User: The target is a polymerase beta nucleotidyltransferase domain-containing protein from Lactobacillales.

Target sequence: MIVLTIDEIKEKVTPIAKKYGIKEVYLFGSYARGEADENSDIDLAYSSNHFIKAIALEVELENSLGIPVDLVNLEQILSADSPIGKRVKQRFEREELMIS

Starting antibody Fv, numbered sequentially along each chain: VH: EVQLLESGGGLVQPGGSLRLSCAASGFTRSIRAMSWVRQAPGKGLEWVSSIKGLLGRTYYADSVKGRFTISRDNSKNTLYLQMNSLRAEDTAVYYCARGETRGGGPGFPGDVWGQGTTVTVSS VL: QAVLTQPASLSASPGASASLTCTLRSGINVGDYVIYWYQQKPGSPPQYLLRYLNDSTKQQGSGVPSRFSGSKDASANAGILLISGLQSEDEADYYCMIEDYNGWVFGGGTKLTVL

Predicted structure:
Amino acid sequence: MIVLTIDEIKEKVTPIAKKYGIKEVYLFGSYARGEADENSDIDLAYSSNHFIKAIALEVELENSLGIPVDLVNLEQILSADSPIGKRVKQRFEREELMIS
Amino acid sequence: EVQLLESGGGLVQPGGSLRLSCAASGFTRSIRAMSWVRQAPGKGLEWVSSIKGLLGRTYYADSVKGRFTISRDNSKNTLYLQMNSLRAEDTAVYYCARGETRGGGPGFPGDVWGQGTTVTVSS
Amino acid sequence: QAVLTQPASLSASPGASASLTCTLRSGINVGDYVIYWYQQKPGSPPQYLLRYLNDSTKQQGSGVPSRFSGSKDASANAGILLISGLQSEDEADYYCMIEDYNGWVFGGGTKLTVL
């Protein structure tokens, strides 16, 4: 059962983000709020100007962190129109923390 | 115990409609992704549709775009596939599949499968 | 041009090894993809075996024997499922799969016969 610190997350995410050419990665959700427990996923958003093999990136992040990762494209969050998407956008805007 | 149970299959005429359901039980985590995969008699696996991510984005195989609609009801832990304008080529066993994290990795997609429900489209 | 190509059938003797290939089309590189493998026996749903991105990033399915392993052959642009110490219960259909931008893509499957 593992709960990582934000600094531990930054240390593991940064080299993987660099490998994929991603300059901006944001933490949100329970880890960003300081409310994570051993059942929490790590919620990450990335920003990129080019196509990213997001599944491979997500798998590498999970392998490095040892905790399930939910990886989302930032532009998709910011442009969300559905009721569920709008709630995710509002949460992200309140609690996001740039970590790479 | 994690289970997926499909229902709603049956015999239907070409041009008809069916709604498939997949009830999920025994999961301790939020569902990240759920998919429909079909298999025609004697043929291989064919992905049909997925709904995934926190945003609930939907994805469809080209062969079903415009005819099938995937949705989910998180309050009931149930996945649906509304199938319209059915064709003979849609005849298959339809499996529900989802990822579940076990032992430090995402089971994405399809590490948990239902037993399938059969759709037959014929006159 | 199919995205993933698998040979339709393969035969091998009990106790031997079988090497099942999953070749990606030209224009995409096997090194960039997580290759998923599934086993399906007649009358049953598919069962997840393993996934492989590279030696540092791979996962064995729960309860899947260690004699099943994944790898890649970069020169052939192919994912590989190796089954060593073949047993009669390994006779099955085997599918590879990748997740791409818009969903899942399965190979056509390989029927493995153990004789």
């Amino acid at each position: 059962m593992i709960v990582l610190t934000i600094d531990e997350i930054k240390e593991k995410v940064t080299p993987i983000a660099k490998k994929y050419g991603i300059k901006e990665v944001y933490l949100f959700g329970s880890y960003a709020r300081g409310e994570a427990d051993e059942n929490s996923d790590i919620d990450l958003a990335y920003s990129s100007n080019h196509f990213i093999k997001a599944i491979a990136l997500e798998v590498e992040l999970e392998n490095s962190l040892g905790i399930p990762v939910d990886l989302v494209n930032l532009e998709q969050i910011l442009s969300a129109d559905s009721p569920i998407g709008k709630r995710v956008k509002q949460r992200f805007e309140r609690e996001e923390l740039m970590i790479s | 115990e994690v289970q997926l149970l499909e229902s709603g299959g049956g015999l239907v005429q070409p041009g008809g409609s069916l709604r498939l359901s997949c009830a999920a039980s025994g999961f301790t985590r939020s569902i990240r992704a759920m998919s429909w995969v079909r298999q025609a008699p004697g043929k291989g696996l064919e992905w049909v549709s997925s709904i995934k991510g926190l945003l609930g984005r939907t994805y469809y195989a080209d062969s079903v775009k415009g005819r099938f609609t995937i949705s989910r009801d998180n309050s009931k832990n149930t996945l649906y596939l509304q199938m319209n304008s059915l064709r003979a080529e849609d005849t298959a066993v339809y499996y529900c599949a989802r990822g579940e994290t076990r032992g430090g990795g995402p089971g994405f997609p399809g590490d948990v499968w239902g037993q399938g429900t059969t759709v037959t489209v014929s006159s | 041009q199919a995205v993933l190509t698998q040979p339709a059938s393969l035969s091998a003797s009990p106790g031997a090894s079988a090497s099942l290939t999953c070749t990606l089309r030209s224009g995409i590189n096997v090194g960039d993809y997580v290759i998923y493998w599934y086993q399906q026996k007649p009358g049953s749903p598919p069962q997840y075996l393993l996934r492989y991105l590279n030696d540092s990033t791979k996962q064995q399915g729960s309860g899947v024997p260690s004699r099943f392993s994944g790898s890649k052959d970069a020169s052939a642009n192919a994912g590989i499922l190796l089954i060593s110490g073949l047993q009669s219960e390994d006779e099955a259909d085997y599918y590879c799969m990748i997740e791409d931008y818009n969903g899942w893509v399965f190979g056509g499957g390989t029927k493995l016969t153990v004789l």

All structures and effects on binding here are model predictions, with nothing measured.

Is the light-chain Tyr101 to Asn variant worse at binding the target than the starting design?

Reply: No, it is predicted to be far better. Tyrosine rests against target Phe51. Asparagine keeps that contact and adds hydrogen bonds to the backbone of target Ile52 and Ala54, so its short amide probably anchors CDR-L3 more precisely. This variant becomes the reference, on which further mutations are made.

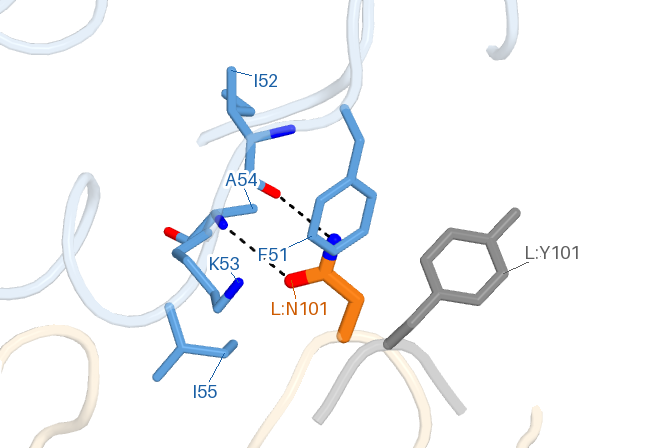
Light-chain Tyr101 to Asn beside target Phe51 through Ile55, with the old side chain gray, the new one orange and target residues blue. Only one of the repeated predictions is pictured each time, with dashes for its possible hydrogen bonds; the text goes by what most predictions agree on, which may be fewer bonds.

User: Does heavy-chain Lys52 to Pro help or hurt?

Reply: It hurts in the prediction, so lysine stays. This CDR-H2 lysine only grazes target Ile55, and proline finds no lasting contact. The pose shifts, and losses appear elsewhere, including heavy-chain Arg57 against target Gln76 and the hydrogen bond from light-chain Asn101 to target Ile52. Proline's constrained backbone may distort the loop.

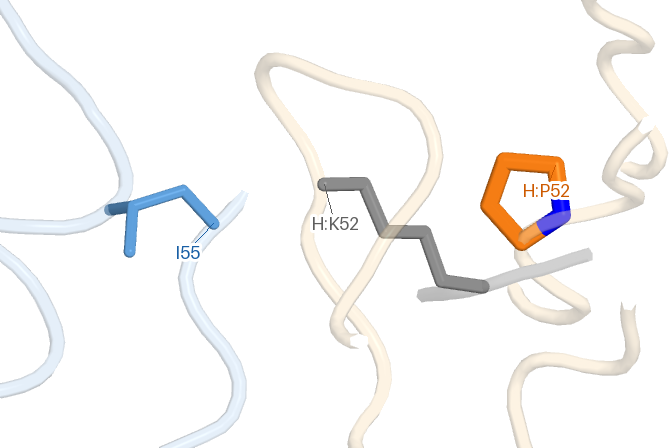
Heavy-chain Lys52 to Pro, with target Ile55.

User: Is light-chain Glu99 to Phe likely to hurt the interaction?

Reply: No, it is expected to help. Both CDR-L3 side chains lie against target Ile55, but an aromatic ring plausibly suits that nonpolar residue better than a carboxylate does. The pose also shifts, trading several heavy-chain contacts for new ones that include salt bridges from heavy-chain Lys52 to target Asp70 and from light-chain Arg51 to target Glu62. The reference now carries Phe99 too.

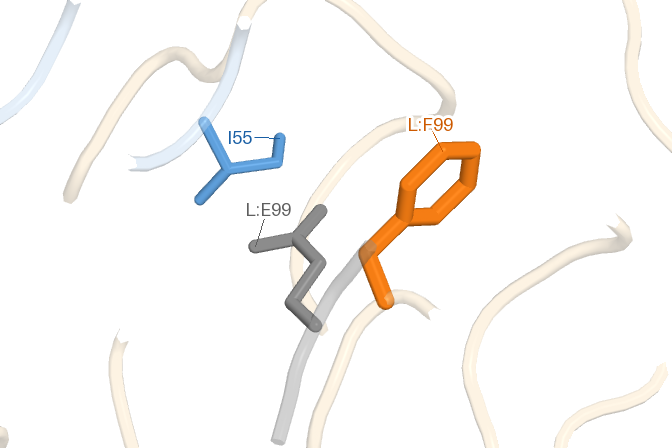
Light-chain Glu99 to Phe, with target Ile55.

User: Does heavy-chain Gly105 to Tyr reduce binding?

Reply: No, predicted binding holds. Glycine in CDR-H3 brushes target Ile55, while tyrosine brushes target Glu58 and Glu62. The ring seems to find room but no snug surface, and the reference is unchanged.

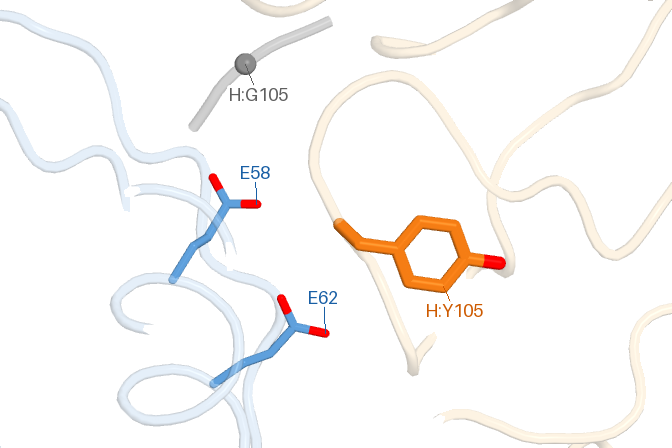
Heavy-chain Gly105 to Tyr near target Glu58 and Glu62, with the old binder laid onto the new pose.

User: Estimate whether heavy-chain Leu55 to Thr improves, impairs, or maintains binding.

Reply: It likely impairs binding, according to the model. Leucine in CDR-H2 nestles against target Gln76, Ile77, Gly85 and Val88. Threonine only skims target Val72, Ile84, Gly85 and Val88, and is probably too short and polar for this largely hydrophobic patch. Leucine stays.

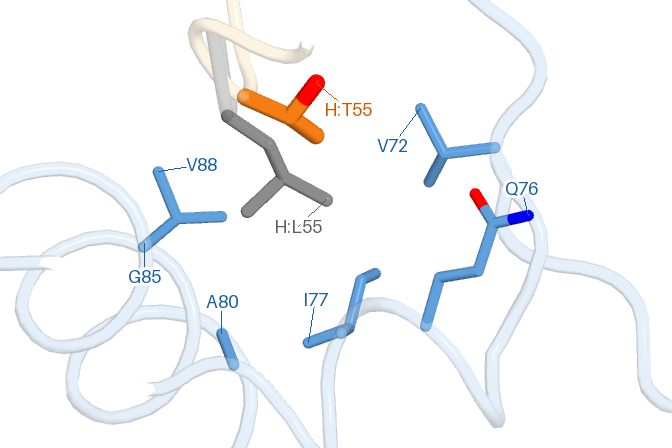
Heavy-chain Leu55 to Thr, with target Val72, Gln76, Ile77, Gly85 and Val88.

User: Consider light-chain Phe99 to Val. Does it raise, lower, or preserve binding?

Reply: It lowers predicted binding. Valine still meets target Ile55, but light-chain Trp104 no longer does, and heavy-chain Lys52 loses its salt bridge to target Asp70. A few contacts gained elsewhere do not compensate. Since phenylalanine outperforms both glutamate and valine, the site appears to need bulk as well as hydrophobicity. Phenylalanine stays.

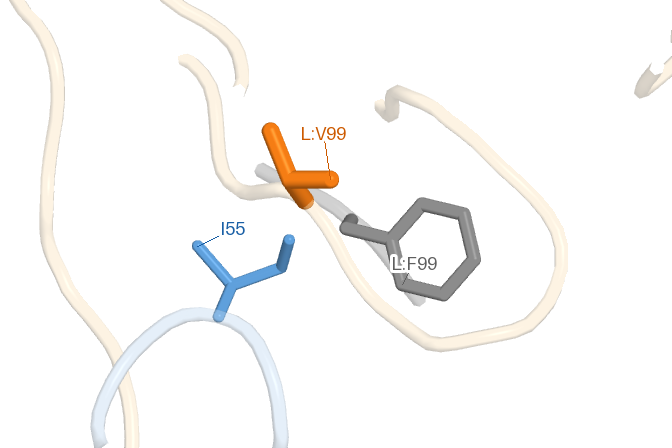
Light-chain Phe99 to Val, with target Ile55.

User: Is the heavy-chain Leu54 to Arg variant worse at binding than the reference?

Reply: Yes, it is predicted to be worse. Leucine in CDR-H2 sits against target Val88, whereas arginine just reaches target Asn39. Heavy-chain Arg32 also loses its salt bridges to target Asp43 and Asp70, and heavy-chain Arg57 leaves target Gln76. A long, charged side chain seems to forfeit nonpolar packing and unsettle its neighbours, so leucine is kept.

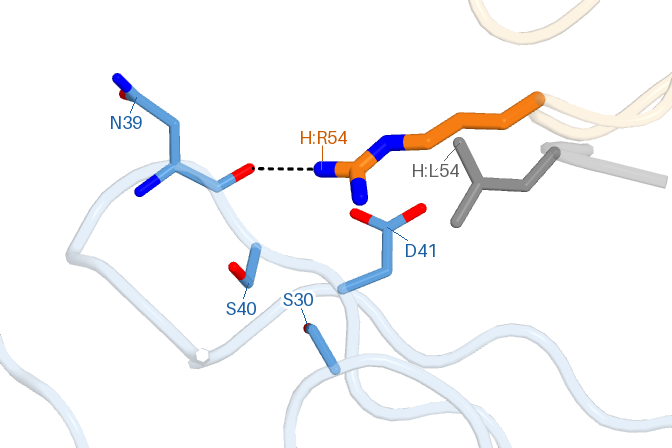
Heavy-chain Leu54 to Arg near target Ser30, Asn39, Ser40 and Asp41, with the old binder laid onto the new pose.

User: Does light-chain Val34 to Phe help or hurt?

Reply: It hurts badly in the prediction. Valine in CDR-L1 fits against Ile55, Ala56 and Val59 on a target helix. The variant cannot be placed reliably on the target, so its contacts are unknown. The ring may be too large for the space, and valine stays.

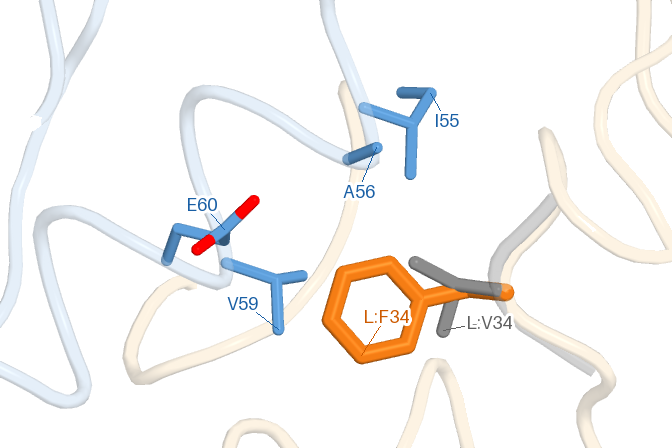
Light-chain Val34 to Phe near target Ile55, Ala56, Val59 and Glu60, with the variant laid onto the earlier design's pose.

User: Could you tell me whether light-chain Thr57 to Met is likely to hurt the interaction?

Reply: Yes, it is expected to hurt a great deal. Threonine in CDR-L2 contacts target Val59, Glu60 and Asn63, and methionine keeps only the latter two. Light-chain Arg51, in the framework, loses both target Val59 and its salt bridge to Glu62, while heavy-chain Lys52 parts from target Asp70. A compact, branched residue probably lets the light chain sit closer along the helix. Threonine stays.

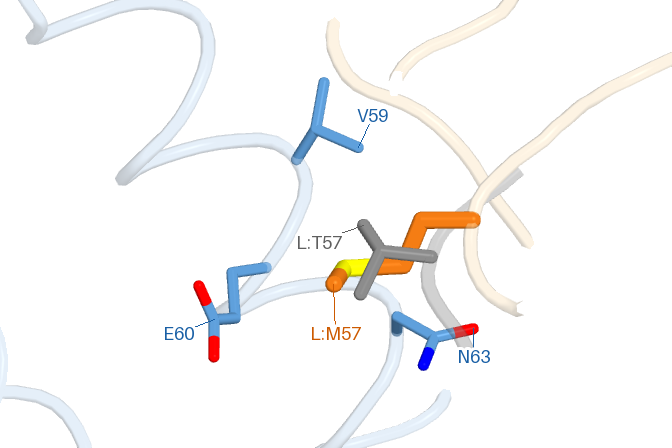
Light-chain Thr57 to Met, with target Val59, Glu60 and Asn63.

User: Does light-chain Val34 to Ala reduce binding?

Reply: Yes, it sharply reduces predicted binding. Of valine's contacts with target Ile55, Ala56 and Val59, alanine retains only a faint touch on Val59. With phenylalanine also faring much worse, this looks like a site with a narrow size preference, which the retained valine satisfies.

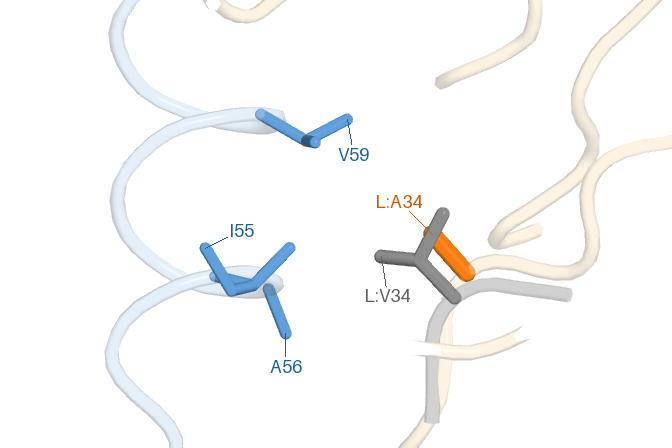
Light-chain Val34 to Ala, with target Ile55, Ala56 and Val59.

User: Estimate whether heavy-chain Arg29 to Trp improves, impairs, or maintains binding.

Reply: It is predicted to impair binding severely. Arginine in CDR-H1 forms a salt bridge with target Asp41 and leans on Pro68, while tryptophan holds no stable contact. Heavy-chain Arg32 also loses its bridges to target Asp43 and Asp70, and heavy-chain Leu55 loses target Ile77. The cost may come from this wider disturbance as well as the missing charge. Arginine stays.

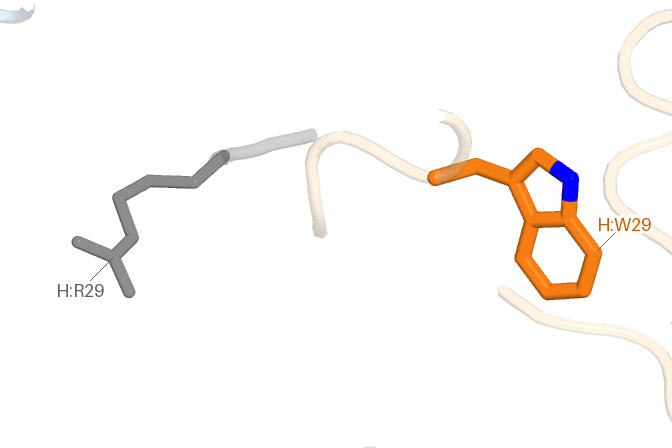
Heavy-chain Arg29 to Trp, with the old binder laid onto the new pose and no target residue near enough to draw.

User: Consider heavy-chain Pro106 to Gly. Does it raise, lower, or preserve binding?

Reply: It raises predicted binding. In the reference, this CDR-H3 proline has no persistent contact, and glycine only grazes target Ile55 and Glu58. Elsewhere, heavy-chain Arg29 gains a hydrogen bond to the backbone of target Glu38, while light-chain Val34 loses target Ile55. These contacts explain little, though removing proline's constraint may let the loop settle. Gly106 joins the reference.

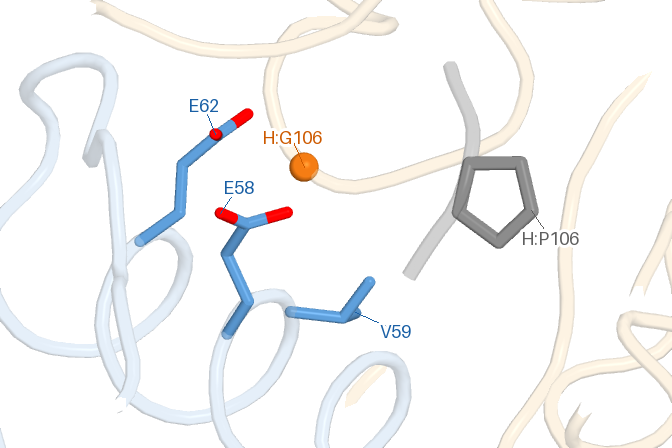
Heavy-chain Pro106 to Gly near target Glu58, Val59 and Glu62, with the old binder laid onto the new pose.

User: Is the heavy-chain Thr101 to His variant worse at binding than the reference?

Reply: No, it is predicted to be about equivalent. Threonine in CDR-H3 rests on target Pro68, and histidine lightly touches both Pro68 and Glu62. Close packing here appears to matter little. The reference keeps threonine.

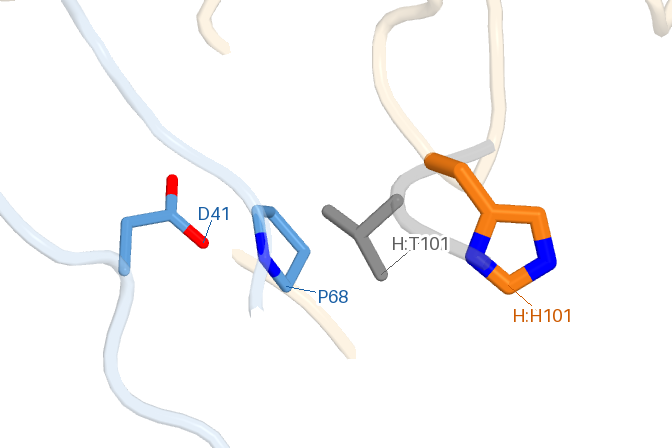
Heavy-chain Thr101 to His, with target Asp41 and Pro68.

User: Does heavy-chain Gly106 to His help or hurt?

Reply: Neither, in the prediction. Histidine keeps glycine's glancing contacts with target Ile55 and Glu58 and adds equally faint ones with Val69 and Asp70, while heavy-chain Arg29 loses its bond to target Glu38. The earlier gain therefore probably owes more to removing proline than to glycine's small size. Glycine stays.

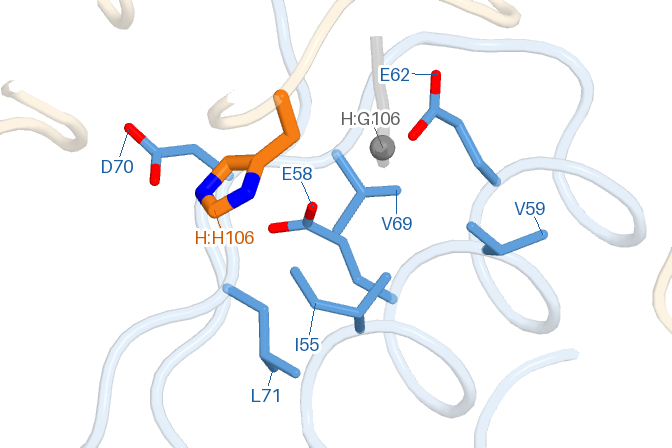
Heavy-chain Gly106 to His, with target residues including Ile55, Glu58, Val69 and Asp70.

User: Is light-chain Tyr33 to Asn likely to hurt the interaction?

Reply: No, the modelled interaction stays about the same. Tyrosine in CDR-L1 lies against target Lys53, and asparagine hydrogen-bonds to that residue instead. One kind of contact seems to substitute for the other, and tyrosine is kept.

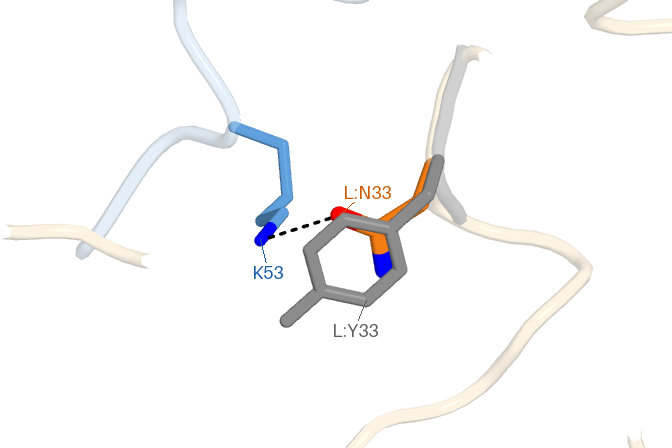
Light-chain Tyr33 to Asn, with target Lys53.

User: Does heavy-chain Arg29 to Tyr reduce binding?

Reply: No, computed binding holds. Arginine bonds to the backbone of target Glu38, Asn39 and Ser40, pairs with Asp41 and rests on Pro68. Tyrosine keeps none of this, and heavy-chain Arg32 and Lys52 lose salt bridges too. In return, heavy-chain Leu54 and Leu55 reach target Val72, and light-chain Asp32 pairs with target Lys53.

Those gains may compensate, but the contacts do not clearly explain why tyrosine is tolerated when tryptophan, on an earlier reference, is so costly. Arginine stays, although it appears not to be essential.

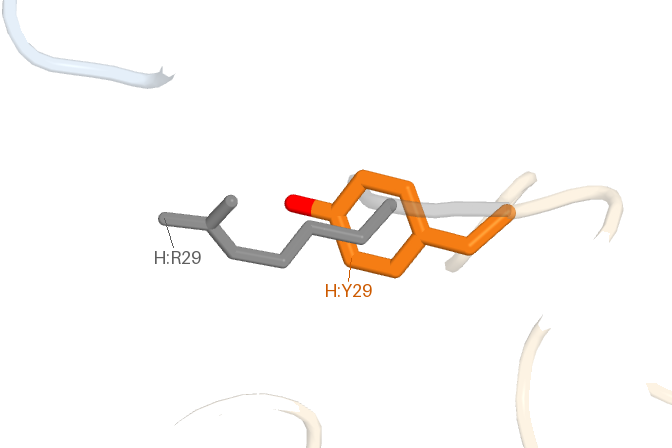
Heavy-chain Arg29 to Tyr, with the old binder laid onto the new pose and no target residue near enough to draw.

User: Estimate whether heavy-chain Lys52 to Arg improves, impairs, or maintains binding.

Reply: It is expected to maintain binding. Lysine now pairs with target Glu58, whereas arginine merely brushes target Ile55. That salt bridge seems dispensable, which fits the idea that proline's penalty here comes from backbone shape. Lysine is kept.

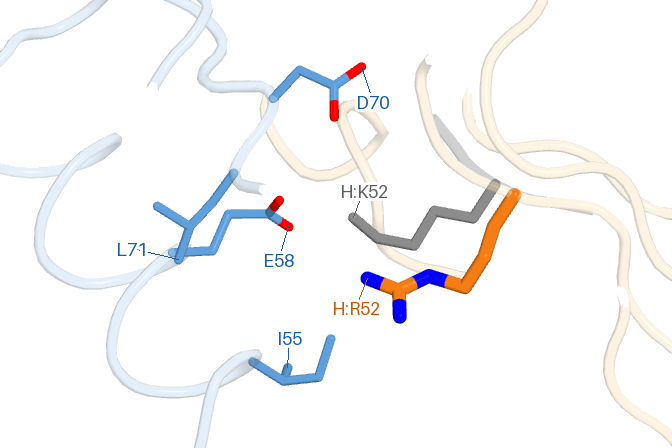
Heavy-chain Lys52 to Arg, with target Ile55, Glu58, Asp70 and Leu71.

User: Consider light-chain Tyr33 to Glu. Does it raise, lower, or preserve binding?

Reply: It preserves predicted binding. Glutamate replaces tyrosine's packing against target Lys53 with a salt bridge, whose benefit may be offset by the cost of shedding water. Packing, a hydrogen bond and an ion pair all serve about equally here, and the reference is unchanged.

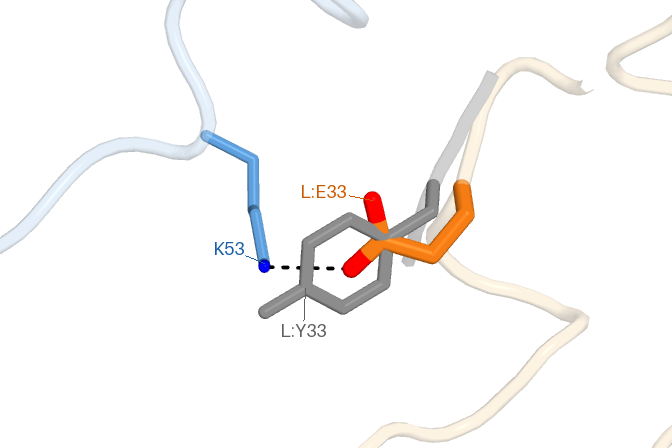
Light-chain Tyr33 to Glu, with target Lys53.

User: Which design is best overall?

Reply: The best combines light-chain Tyr101 to Asn, light-chain Glu99 to Phe and heavy-chain Pro106 to Gly. It is predicted to bind far better than the start, and its interface is modelled with confidence.

Its sequence: VH: EVQLLESGGGLVQPGGSLRLSCAASGFTRSIRAMSWVRQAPGKGLEWVSSIKGLLGRTYYADSVKGRFTISRDNSKNTLYLQMNSLRAEDTAVYYCARGETRGGGGGFPGDVWGQGTTVTVSS VL: QAVLTQPASLSASPGASASLTCTLRSGINVGDYVIYWYQQKPGSPPQYLLRYLNDSTKQQGSGVPSRFSGSKDASANAGILLISGLQSEDEADYYCMIFDNNGWVFGGGTKLTVL

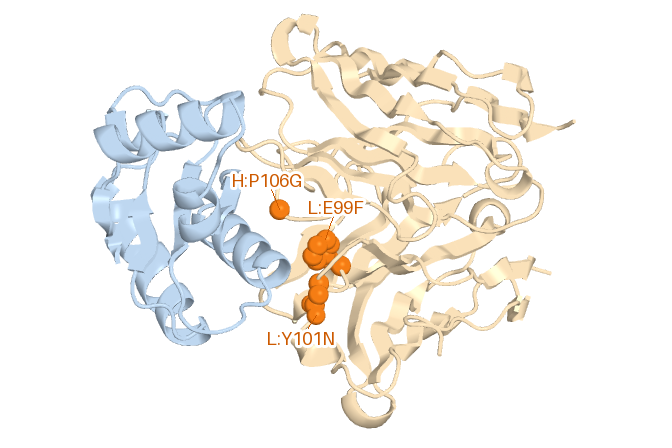
The whole final complex, with the target pale blue, the binder pale orange and side chains that differ from the start as orange spheres.

User: What does this target want from a binder?

Reply: The predictions favor a close light-chain fit along the target helix from Ile55 to Asn63. That means a large aromatic at light-chain 99 against target Ile55, valine at light-chain 34 against target Ala56 and Val59, and compact threonine at light-chain 57. Asparagine is favored at light-chain 101 beside target Phe51, although its backbone hydrogen bonds do not persist in the final model.

On the heavy chain, they favor leucines at 54 and 55 for the nonpolar surface around target Phe28, Ile77 and Val88. Heavy-chain Arg29 and Arg32 meet the acidic cluster of target Asp41, Asp43 and Asp70, though tyrosine can replace Arg29, and Arg32 is never varied. Heavy-chain 101 and 105 and light-chain 33 tolerate the mutations tried without gaining from them.

The predictions disfavor proline at heavy-chain 52 or 106, tryptophan at heavy-chain 29, arginine at heavy-chain 54 and threonine at heavy-chain 55. On the light chain, they disfavor glutamate or valine at 99 and, especially, methionine at 57 or a much larger or smaller side chain at 34.